The target is deoxyuridine 5'-triphosphate nucleotidohydrolase from Ehrlichia canis: MKNNTDILIKVIKLNSNNLPLPSYSTENSSGMDLYSAMTQDVILAPGCRACINTGIAISVPNGYEAQVRPRSGLALKFGITVLNTPGTIDADYRGEIKVILINLGHETYTIKYGDRIAQMVIAPVIHASWNLVKDLDDDTTKRGDQGFGSTGI

The starting design is a 68-residue minibinder: SMTLAEAAALIVAEARRRGKNPVAVQASPALDDPDPNAVKLTLFVERDGETRLEGIYVQSGDRLRRIR

Folding the sequences together gives this model.
């Protein structure tokens, strides 16, 4: 059995002392639940979007990012997703973590204080450096230069 | 009677008909209303990349009225 290899992340609560900190549901969970700290109910009609406070701010270590991802249950049952998924939290961000939810479903959904509205995944960040070349002959692949069709999107 | 979800849907539909881009409706107690169960519904829209208060409504029983 491997020893604990968790990275340590500083976290503060922002007027949310009665909310739990994000935690993993099982030892193999990839994400931690994020909770709504909205003290007023947010009524999200179909096609609408809202920015939801989580009541926490974190300090992600250098070399890592935090990603805000949707909960699969909300997506399947209600069509609720994170509009900008994955919502990237860089290592130098110190503001409140906020979740941009959109309702792509057919029924109105209400977001209440303490609801689990998203999940957060911690991931390593790989930076690239460019090697400018004249052509990609040495890197020819089966796909080649075919990306999007004639016009893209 | 009208639910808060139904009231919010009416508010959003009207905002869309007026060419606004509604994003959320927030519910809070309507402390000045004589009905102790009245709910204040605050409509927010997107404008120029910002969320802005567009209107305030009070829902009481089956009635929905705009107050701002």
């Amino acid at each position: 059995m491997k020893n604990n290899t968790d990275i340590l992340i500083k976290v503060i609560k922002l007027n949310s002392n009665n909310l739990p900190l994000p935690s993993y549901s099982t030892e193999n969970s990839s994400g931690m639940d994020l909770y709504s700290a909205m003290t007023q109910d947010v009524i999200l009609a179909p096609g609408c979007r809202a920015c939801i406070n989580t009541g926490i701010a974190i300090s992600v270590p250098n070399g890592y990012e935090a990603q805000v991802r949707p909960r699969s249950g909300l997506a399947l049952k209600f069509g609720i997703t994170v509009l900008n998924t994955p919502g990237t939290i860089d290592a130098d961000y110190r503001g409140e973590i906020k979740v941009i939810l959109i309702n792509l479903g057919h029924e109105t959904y209400t977001i209440k204080y303490g609801d689990r509205i998203a999940q957060m995944v911690i991931a390593p960040v790989i930076h690239a450096s460019w090697n400018l070349v004249k052509d990609l002959d040495d890197d020819t692949t089966k796909r080649g230069d075919q990306g999007f069709g004639s016009t893209g999107i | 009677s009208m639910t808060l979800a139904e009231a919010a849907a009416l508010i959003v539909a009207e905002a869309r008909r007026r060419g606004k881009n509604p994003v959320a409706v927030q519910a809070s107690p309507a402390l000045d209303d004589p009905d102790p169960n009245a709910v204040k519904l605050t409509l927010f829209v997107e404008r120029d990349g910002e969320t802005r208060l567009e209107g305030i409504y009070v829902q009481s029983g089956d009635r929905l009225r705009r107050i701002r």

The site comprises target residues Gln40 to Ala50, strand segments joined by a loop at Ala45 and Pro46, together with nearby Thr108 and Thr110. The binder's first strand pairs with it backbone to backbone: Val23 with target Arg49, Val25 with target Ile43, and Ala27 with target Asp41. Its first helix rests against target Ile43, Ala45, Cys48 and Thr108.

All structures and binding outcomes here are computed rather than measured. Each trial mutates the template, meaning the best design so far.

## Trial 1: A8S

Binder Ala8, in the first helix, rests against target Ile43. The prediction for A8S is worse binding. The binder no longer settles into a reliable pose, perhaps because a polar hydroxyl suits this hydrophobic contact poorly.

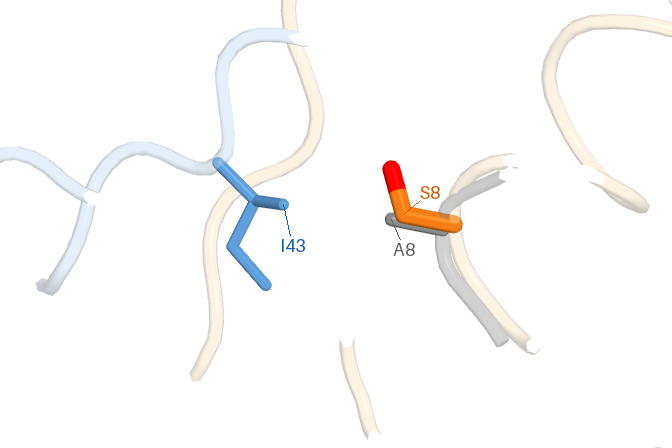
A8S beside target Ile43, with the old side chain gray, the new one orange and the target blue. Only one of the repeated predictions is pictured each time, with dashes for its possible hydrogen bonds; the text follows the consensus of the predictions, so the two can differ.

## Trial 2: A24F

Binder Ala24, in the first strand, only grazes target Val42, Ile43, Arg49 and Ala50. A24F greatly improves predicted binding and becomes the template. The ring lies against target Val42 and Ala50, probably burying hydrophobic surface that a methyl group leaves exposed. Elsewhere, binder Gln26 gains contact with target Gln40, while binder Pro22 leaves target Cys48.

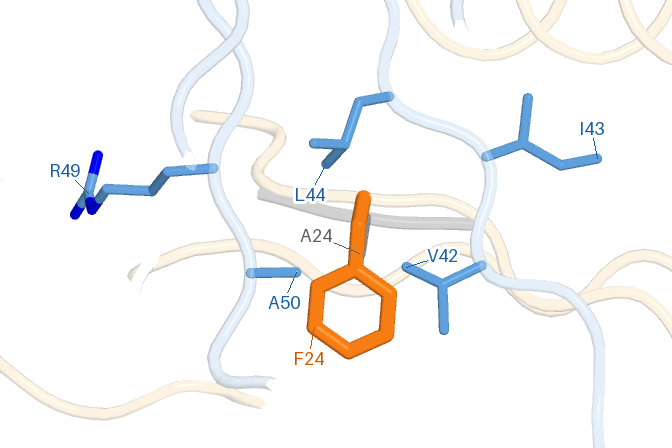
A24F with target Val42, Ile43, Arg49 and Ala50.

## Trial 3: A8I, R16L, A27Y

Binder Ala8 touches target Ile43, while Arg16 and Ala27 hydrogen-bond to the target backbone at Pro46 and Asp41, respectively. This form is predicted to perform far worse than the template. No dependable pose emerges. Leucine cannot supply arginine's side-chain hydrogen bond, and either alanine replacement may crowd the interface, but these effects cannot be separated.

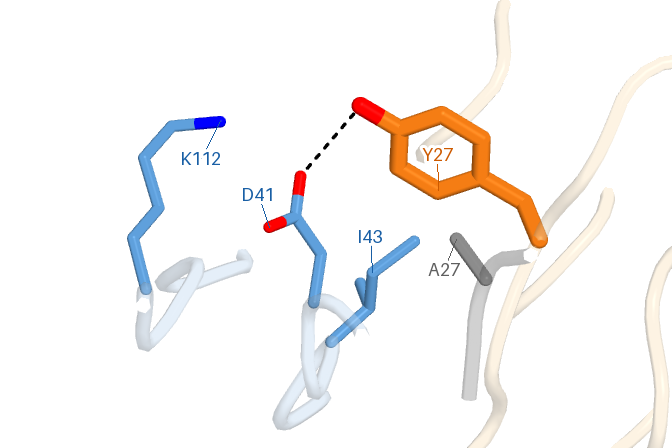
A27Y with target Asp41, Ile43 and Lys112.

## Trial 4: V25Y

Binder Val25 both pairs with the backbone of target Ile43 and packs against that residue. For V25Y, the computed call is far worse. The binder's placement becomes uncertain, suggesting that a large ring does not fit in the middle of the strand pairing.

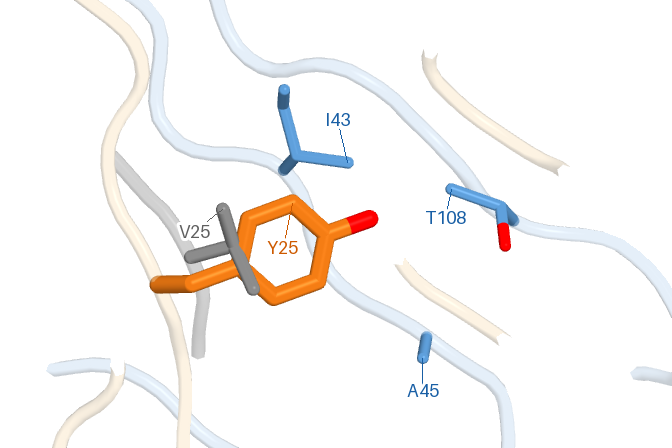
V25Y with target Ile43, Ala45 and Thr108.

## Trial 5: F24A, Q26N, I56E

Binder Phe24 covers target Val42 and Ala50, Gln26 meets target Gln40, and Ile56, in the binder's third strand, has no lasting target contact. Together the mutations sharply weaken predicted binding, leaving no clear pose. Losing the ring is a plausible cause, though the other changes may contribute.

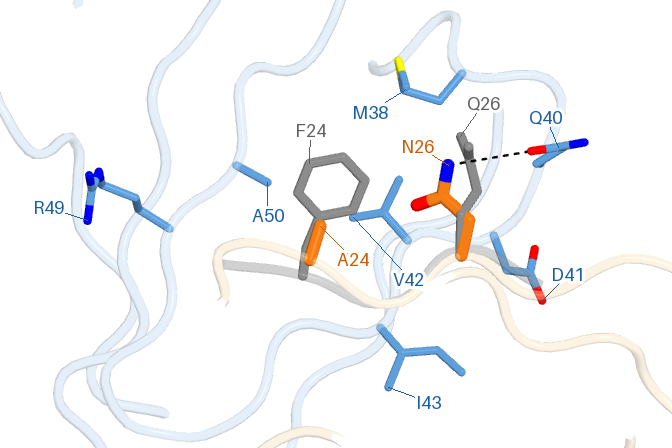
F24A and Q26N with target Gln40, Val42 and Ala50.

## Trial 6: L4F, A8W, A27V

Binder Leu4 brushes target Ile43, Ala8 sits against it, and Ala27 pairs with target Asp41. The modelled variant performs far worse than the template. It docks differently: Val27 now pairs and packs with target Arg49, and neither new ring keeps a steady contact. Added bulk on the helix may prevent the original arrangement.

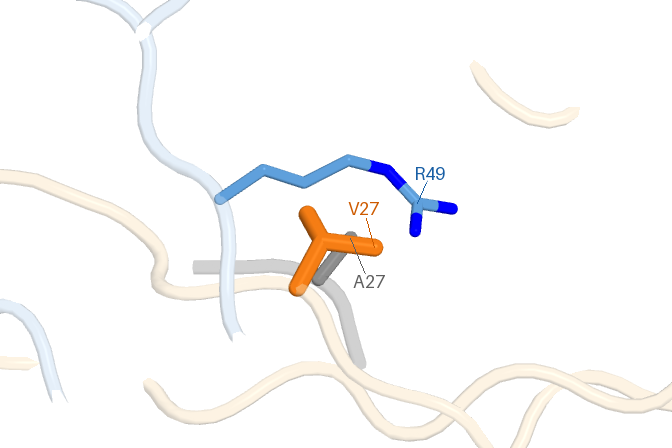
A27V with target Arg49, the old binder laid onto the new pose.

## Trial 7: V23L, S28E

Binder Val23 pairs and packs with target Arg49, and Ser28, further along the strand, touches target Gln40. The predicted verdict on these mutations is worse. Glu28 adds a hydrogen bond to target Gln40, while Leu23 stays against target Arg49 but loses the backbone bond. Looser pairing might contribute, although neither mutation is tested alone.

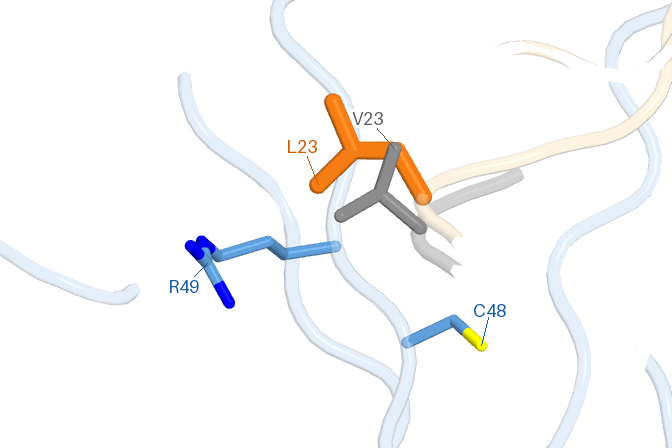
V23L with target Cys48 and Arg49.

## Trial 8: V23Y

Binder Val23, the partner of target Arg49, now changes alone. V23Y has essentially no effect on predicted binding, and the template stays. Tyrosine still leans on target Arg49 without the backbone bond, and binder Val12 loses target Cys48. Apparently, losing that bond need not be costly.

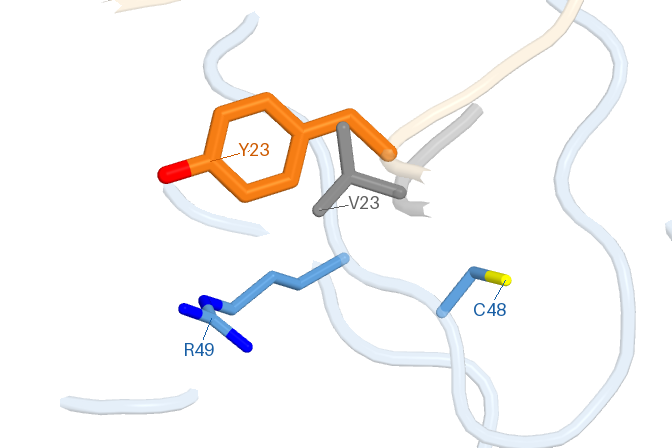
V23Y with target Cys48 and Arg49.

## Trial 9: F24A, Q26V

Binder Phe24 lies on target Val42 and Ala50, and Gln26 on target Gln40. This form is expected to bind far worse than the template. Val26 keeps its partner and binder Pro22 regains target Cys48, but Ala24 hardly reaches the target. Read alongside trial 2, this points to the missing ring.

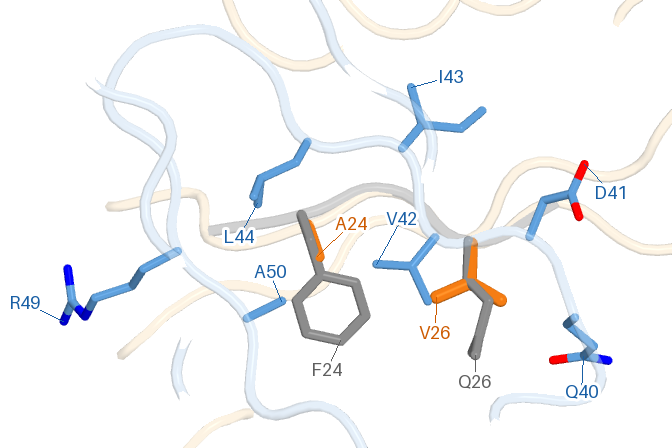
F24A and Q26V with target Gln40, Val42 and Ala50.

## Trial 10: A8M

Binder Ala8 offers target Ile43 just a methyl group. With methionine there, the prediction is far worse, and no trustworthy pose is found. Since serine also fares poorly, the position seems to need a side chain both small and nonpolar.

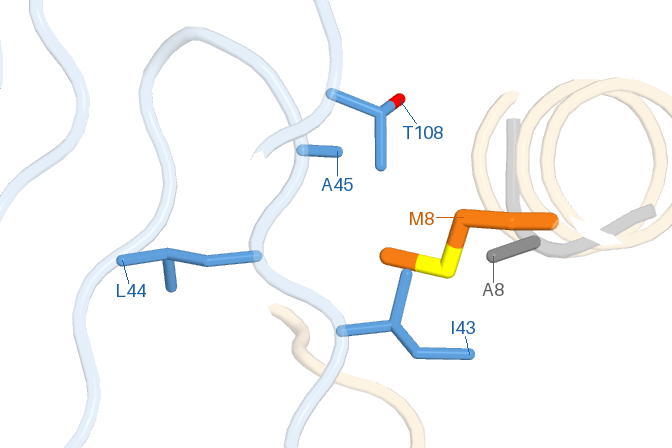
A8M with target Ile43, Leu44, Ala45 and Thr108.

## Trial 11: V23L, Q26L, S28E

Binder Val23 meets target Arg49, while Gln26 and Ser28 both touch target Gln40. The combination improves predicted binding and becomes the template. Leu26 reaches target Val42 as well as Gln40, Glu28 hydrogen-bonds to target Gln40, Leu23 keeps the backbone pairing, and binder Pro22 returns to target Cys48.

Only Q26L distinguishes this design from trial 7, so it earns the credit in this background. Leucine probably extends the hydrophobic cover that Phe24 gives target Val42.

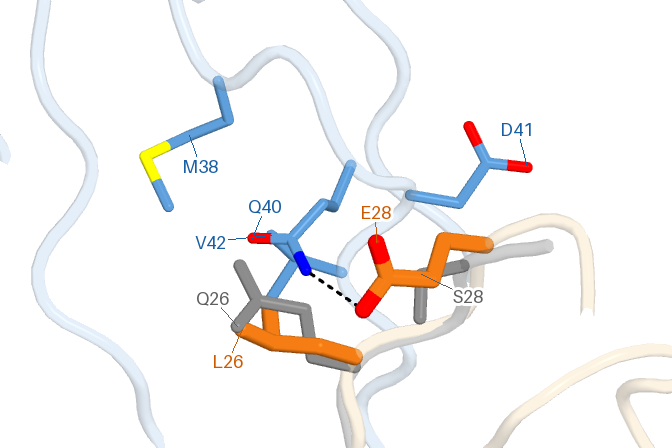
Q26L and S28E with target Met38, Gln40, Asp41 and Val42.

## Trial 12: F24Y, E28S

Binder Phe24 covers target Val42 and Ala50, and Glu28 bonds and packs with target Gln40. In the model, this form performs slightly worse than the template. Tyr24 retains the ring's contacts. Ser28 keeps a hydrogen bond but not the packing, and binder Leu23 loses its backbone bond. Either loss might explain the small decline.

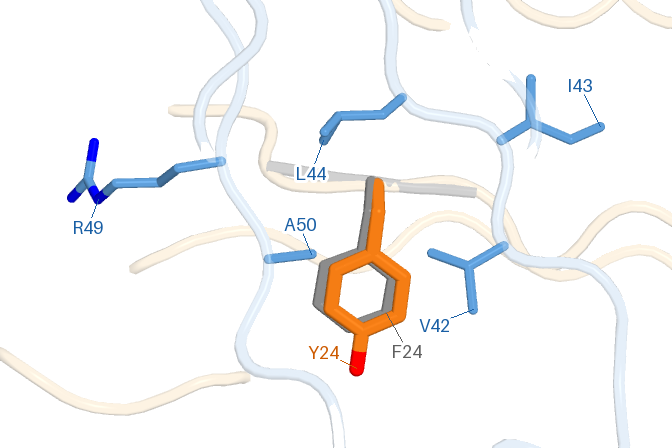
F24Y with target Val42, Arg49 and Ala50.

## Trial 13: V12Y, F24Y

Binder Val12, on the helix, contacts target Ala45 and Cys48, and Phe24 contacts target Val42 and Ala50. The computed call is no real difference, so the template stays.

Both tyrosines keep those contacts, and Tyr12 adds hydrogen bonding to the target backbone at Ile43 and Ala45. Binder Leu4 and Val25 gain packing with target Ile43, but binder Ala5 and Pro22 lose their contacts and Leu23 its backbone bond. The gains and losses may cancel.

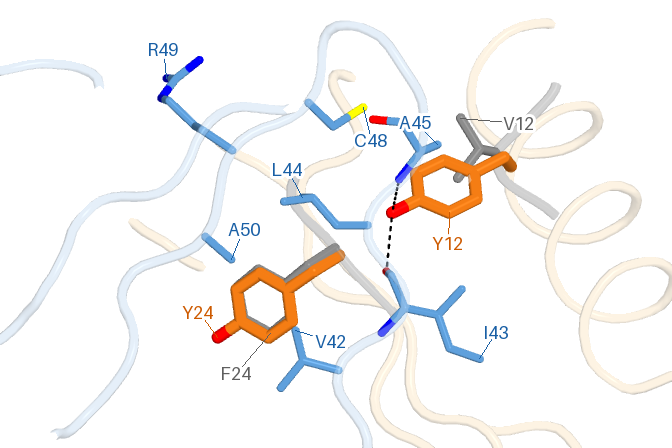
V12Y and F24Y with target Val42, Ile43, Ala45, Cys48 and Ala50.

## Trial 14: L4P, R18Q

In the binder's helix, Leu4 skims target Ile43 and Arg18 has no persistent partner on the target. The mutations slightly improve predicted binding, and both enter the template. Neither new residue adds a contact, and binder Ala5 eases away from target Thr108, so the contacts do not explain the gain.

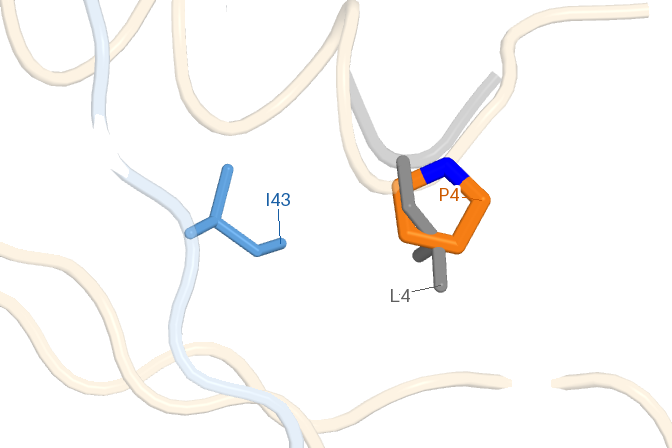
L4P with target Ile43.

## Trial 15: A8M, F24M

Binder Ala8 faces target Ile43, and Phe24 covers target Val42 and Ala50. The double methionine form is predicted to perform far worse than the template. Met24 keeps the ring's partners, and Met8 spreads across target Ile43, Leu44, Ala45 and Thr108. However, binder Val12, Leu23 and Glu28 all lose interactions. As trial 10 suggests, bulk at position 8 may disturb the overall fit even while touching more.

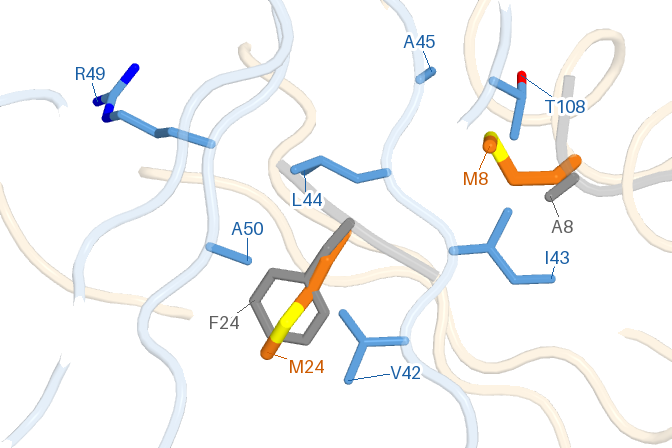
A8M and F24M with target Val42, Ile43, Ala45, Ala50 and Thr108.

## Trial 16: A5F

Binder Ala5, early in the helix, lies just within reach of target Ile43, Thr108 and Thr110. A5F greatly weakens predicted binding. The ring meets target Thr108 while binder Val12 loses target Cys48, possibly because the rigid bulk shifts the helix.

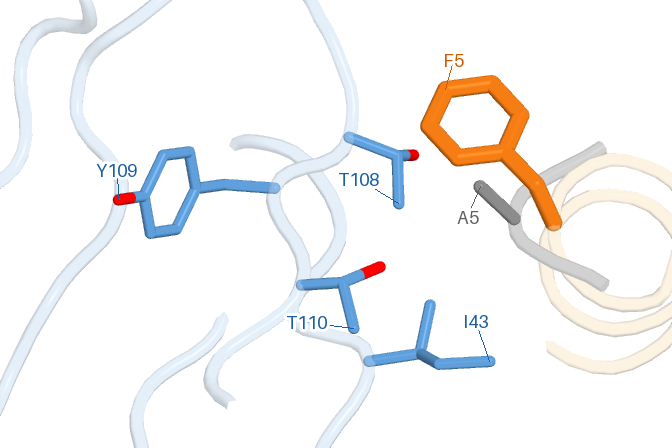
A5F with target Ile43, Thr108, Tyr109 and Thr110.

## Trial 17: I67R

Binder Ile67, in the fourth strand, makes no sustained target contact. For I67R the prediction is about the same, and the template is kept. Arginine also stays clear of the target, which likely explains why the charge is tolerated.

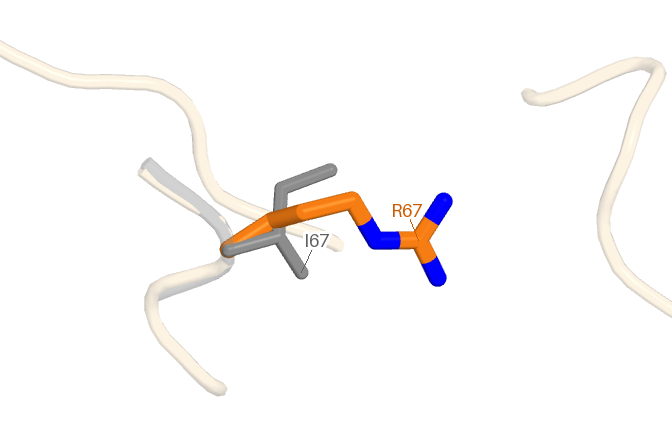
I67R, with no target residue close enough to draw.

## Trial 18: A5E, L23V

Binder Ala5 lightly contacts target Ile43, Thr108 and Thr110, and Leu23 pairs and packs with target Arg49. The mutations leave predicted binding about unchanged and are not carried forward. Val23 preserves leucine's interactions, while Glu5 touches target Thr108 and hydrogen-bonds to Thr110. A flexible polar side chain may suit these threonines better than a phenyl ring.

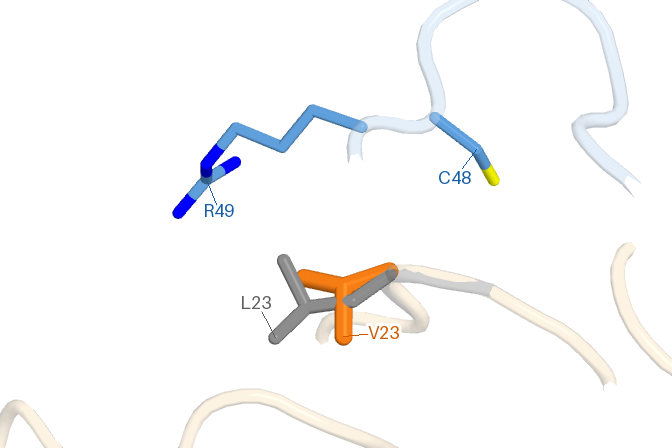
L23V with target Cys48 and Arg49.

## What this target wants

The best design comes from trial 14, carries L4P, R18Q, V23L, A24F, Q26L and S28E, and has a confidently modelled interface. It is predicted to bind far better than the start: SMTPAEAAALIVAEARRQGKNPLFVLAEPALDDPDPNAVKLTLFVERDGETRLEGIYVQSGDRLRRIR

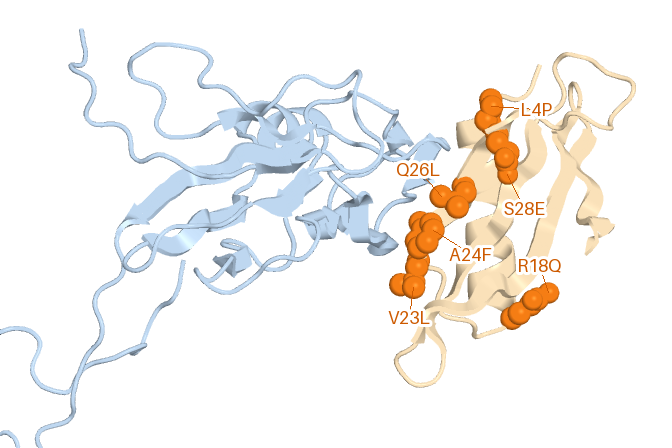
The final complex, with the target pale blue, the binder pale orange and side chains that differ from the start as orange spheres.

The predictions favor a binder strand whose positions 23, 25 and 27 pair with the target backbone at Arg49, Ile43 and Asp41. The clearest side-chain preferences are an aromatic ring at 24, over target Val42 and Ala50, and leucine at 26, spanning target Gln40 and Val42. Position 23 is more permissive, and glutamate at 28 can hydrogen-bond to target Gln40, though its separate value is uncertain.

On the helix, the favored design keeps alanine at 8 against target Ile43, valine at 12 against target Ala45 and Cys48, and arginine at 16 bonded to the backbone of target Pro46. The predictions argue against removing the ring at 24, placing large rings at 5 or 25, and making position 8 either polar or bulky.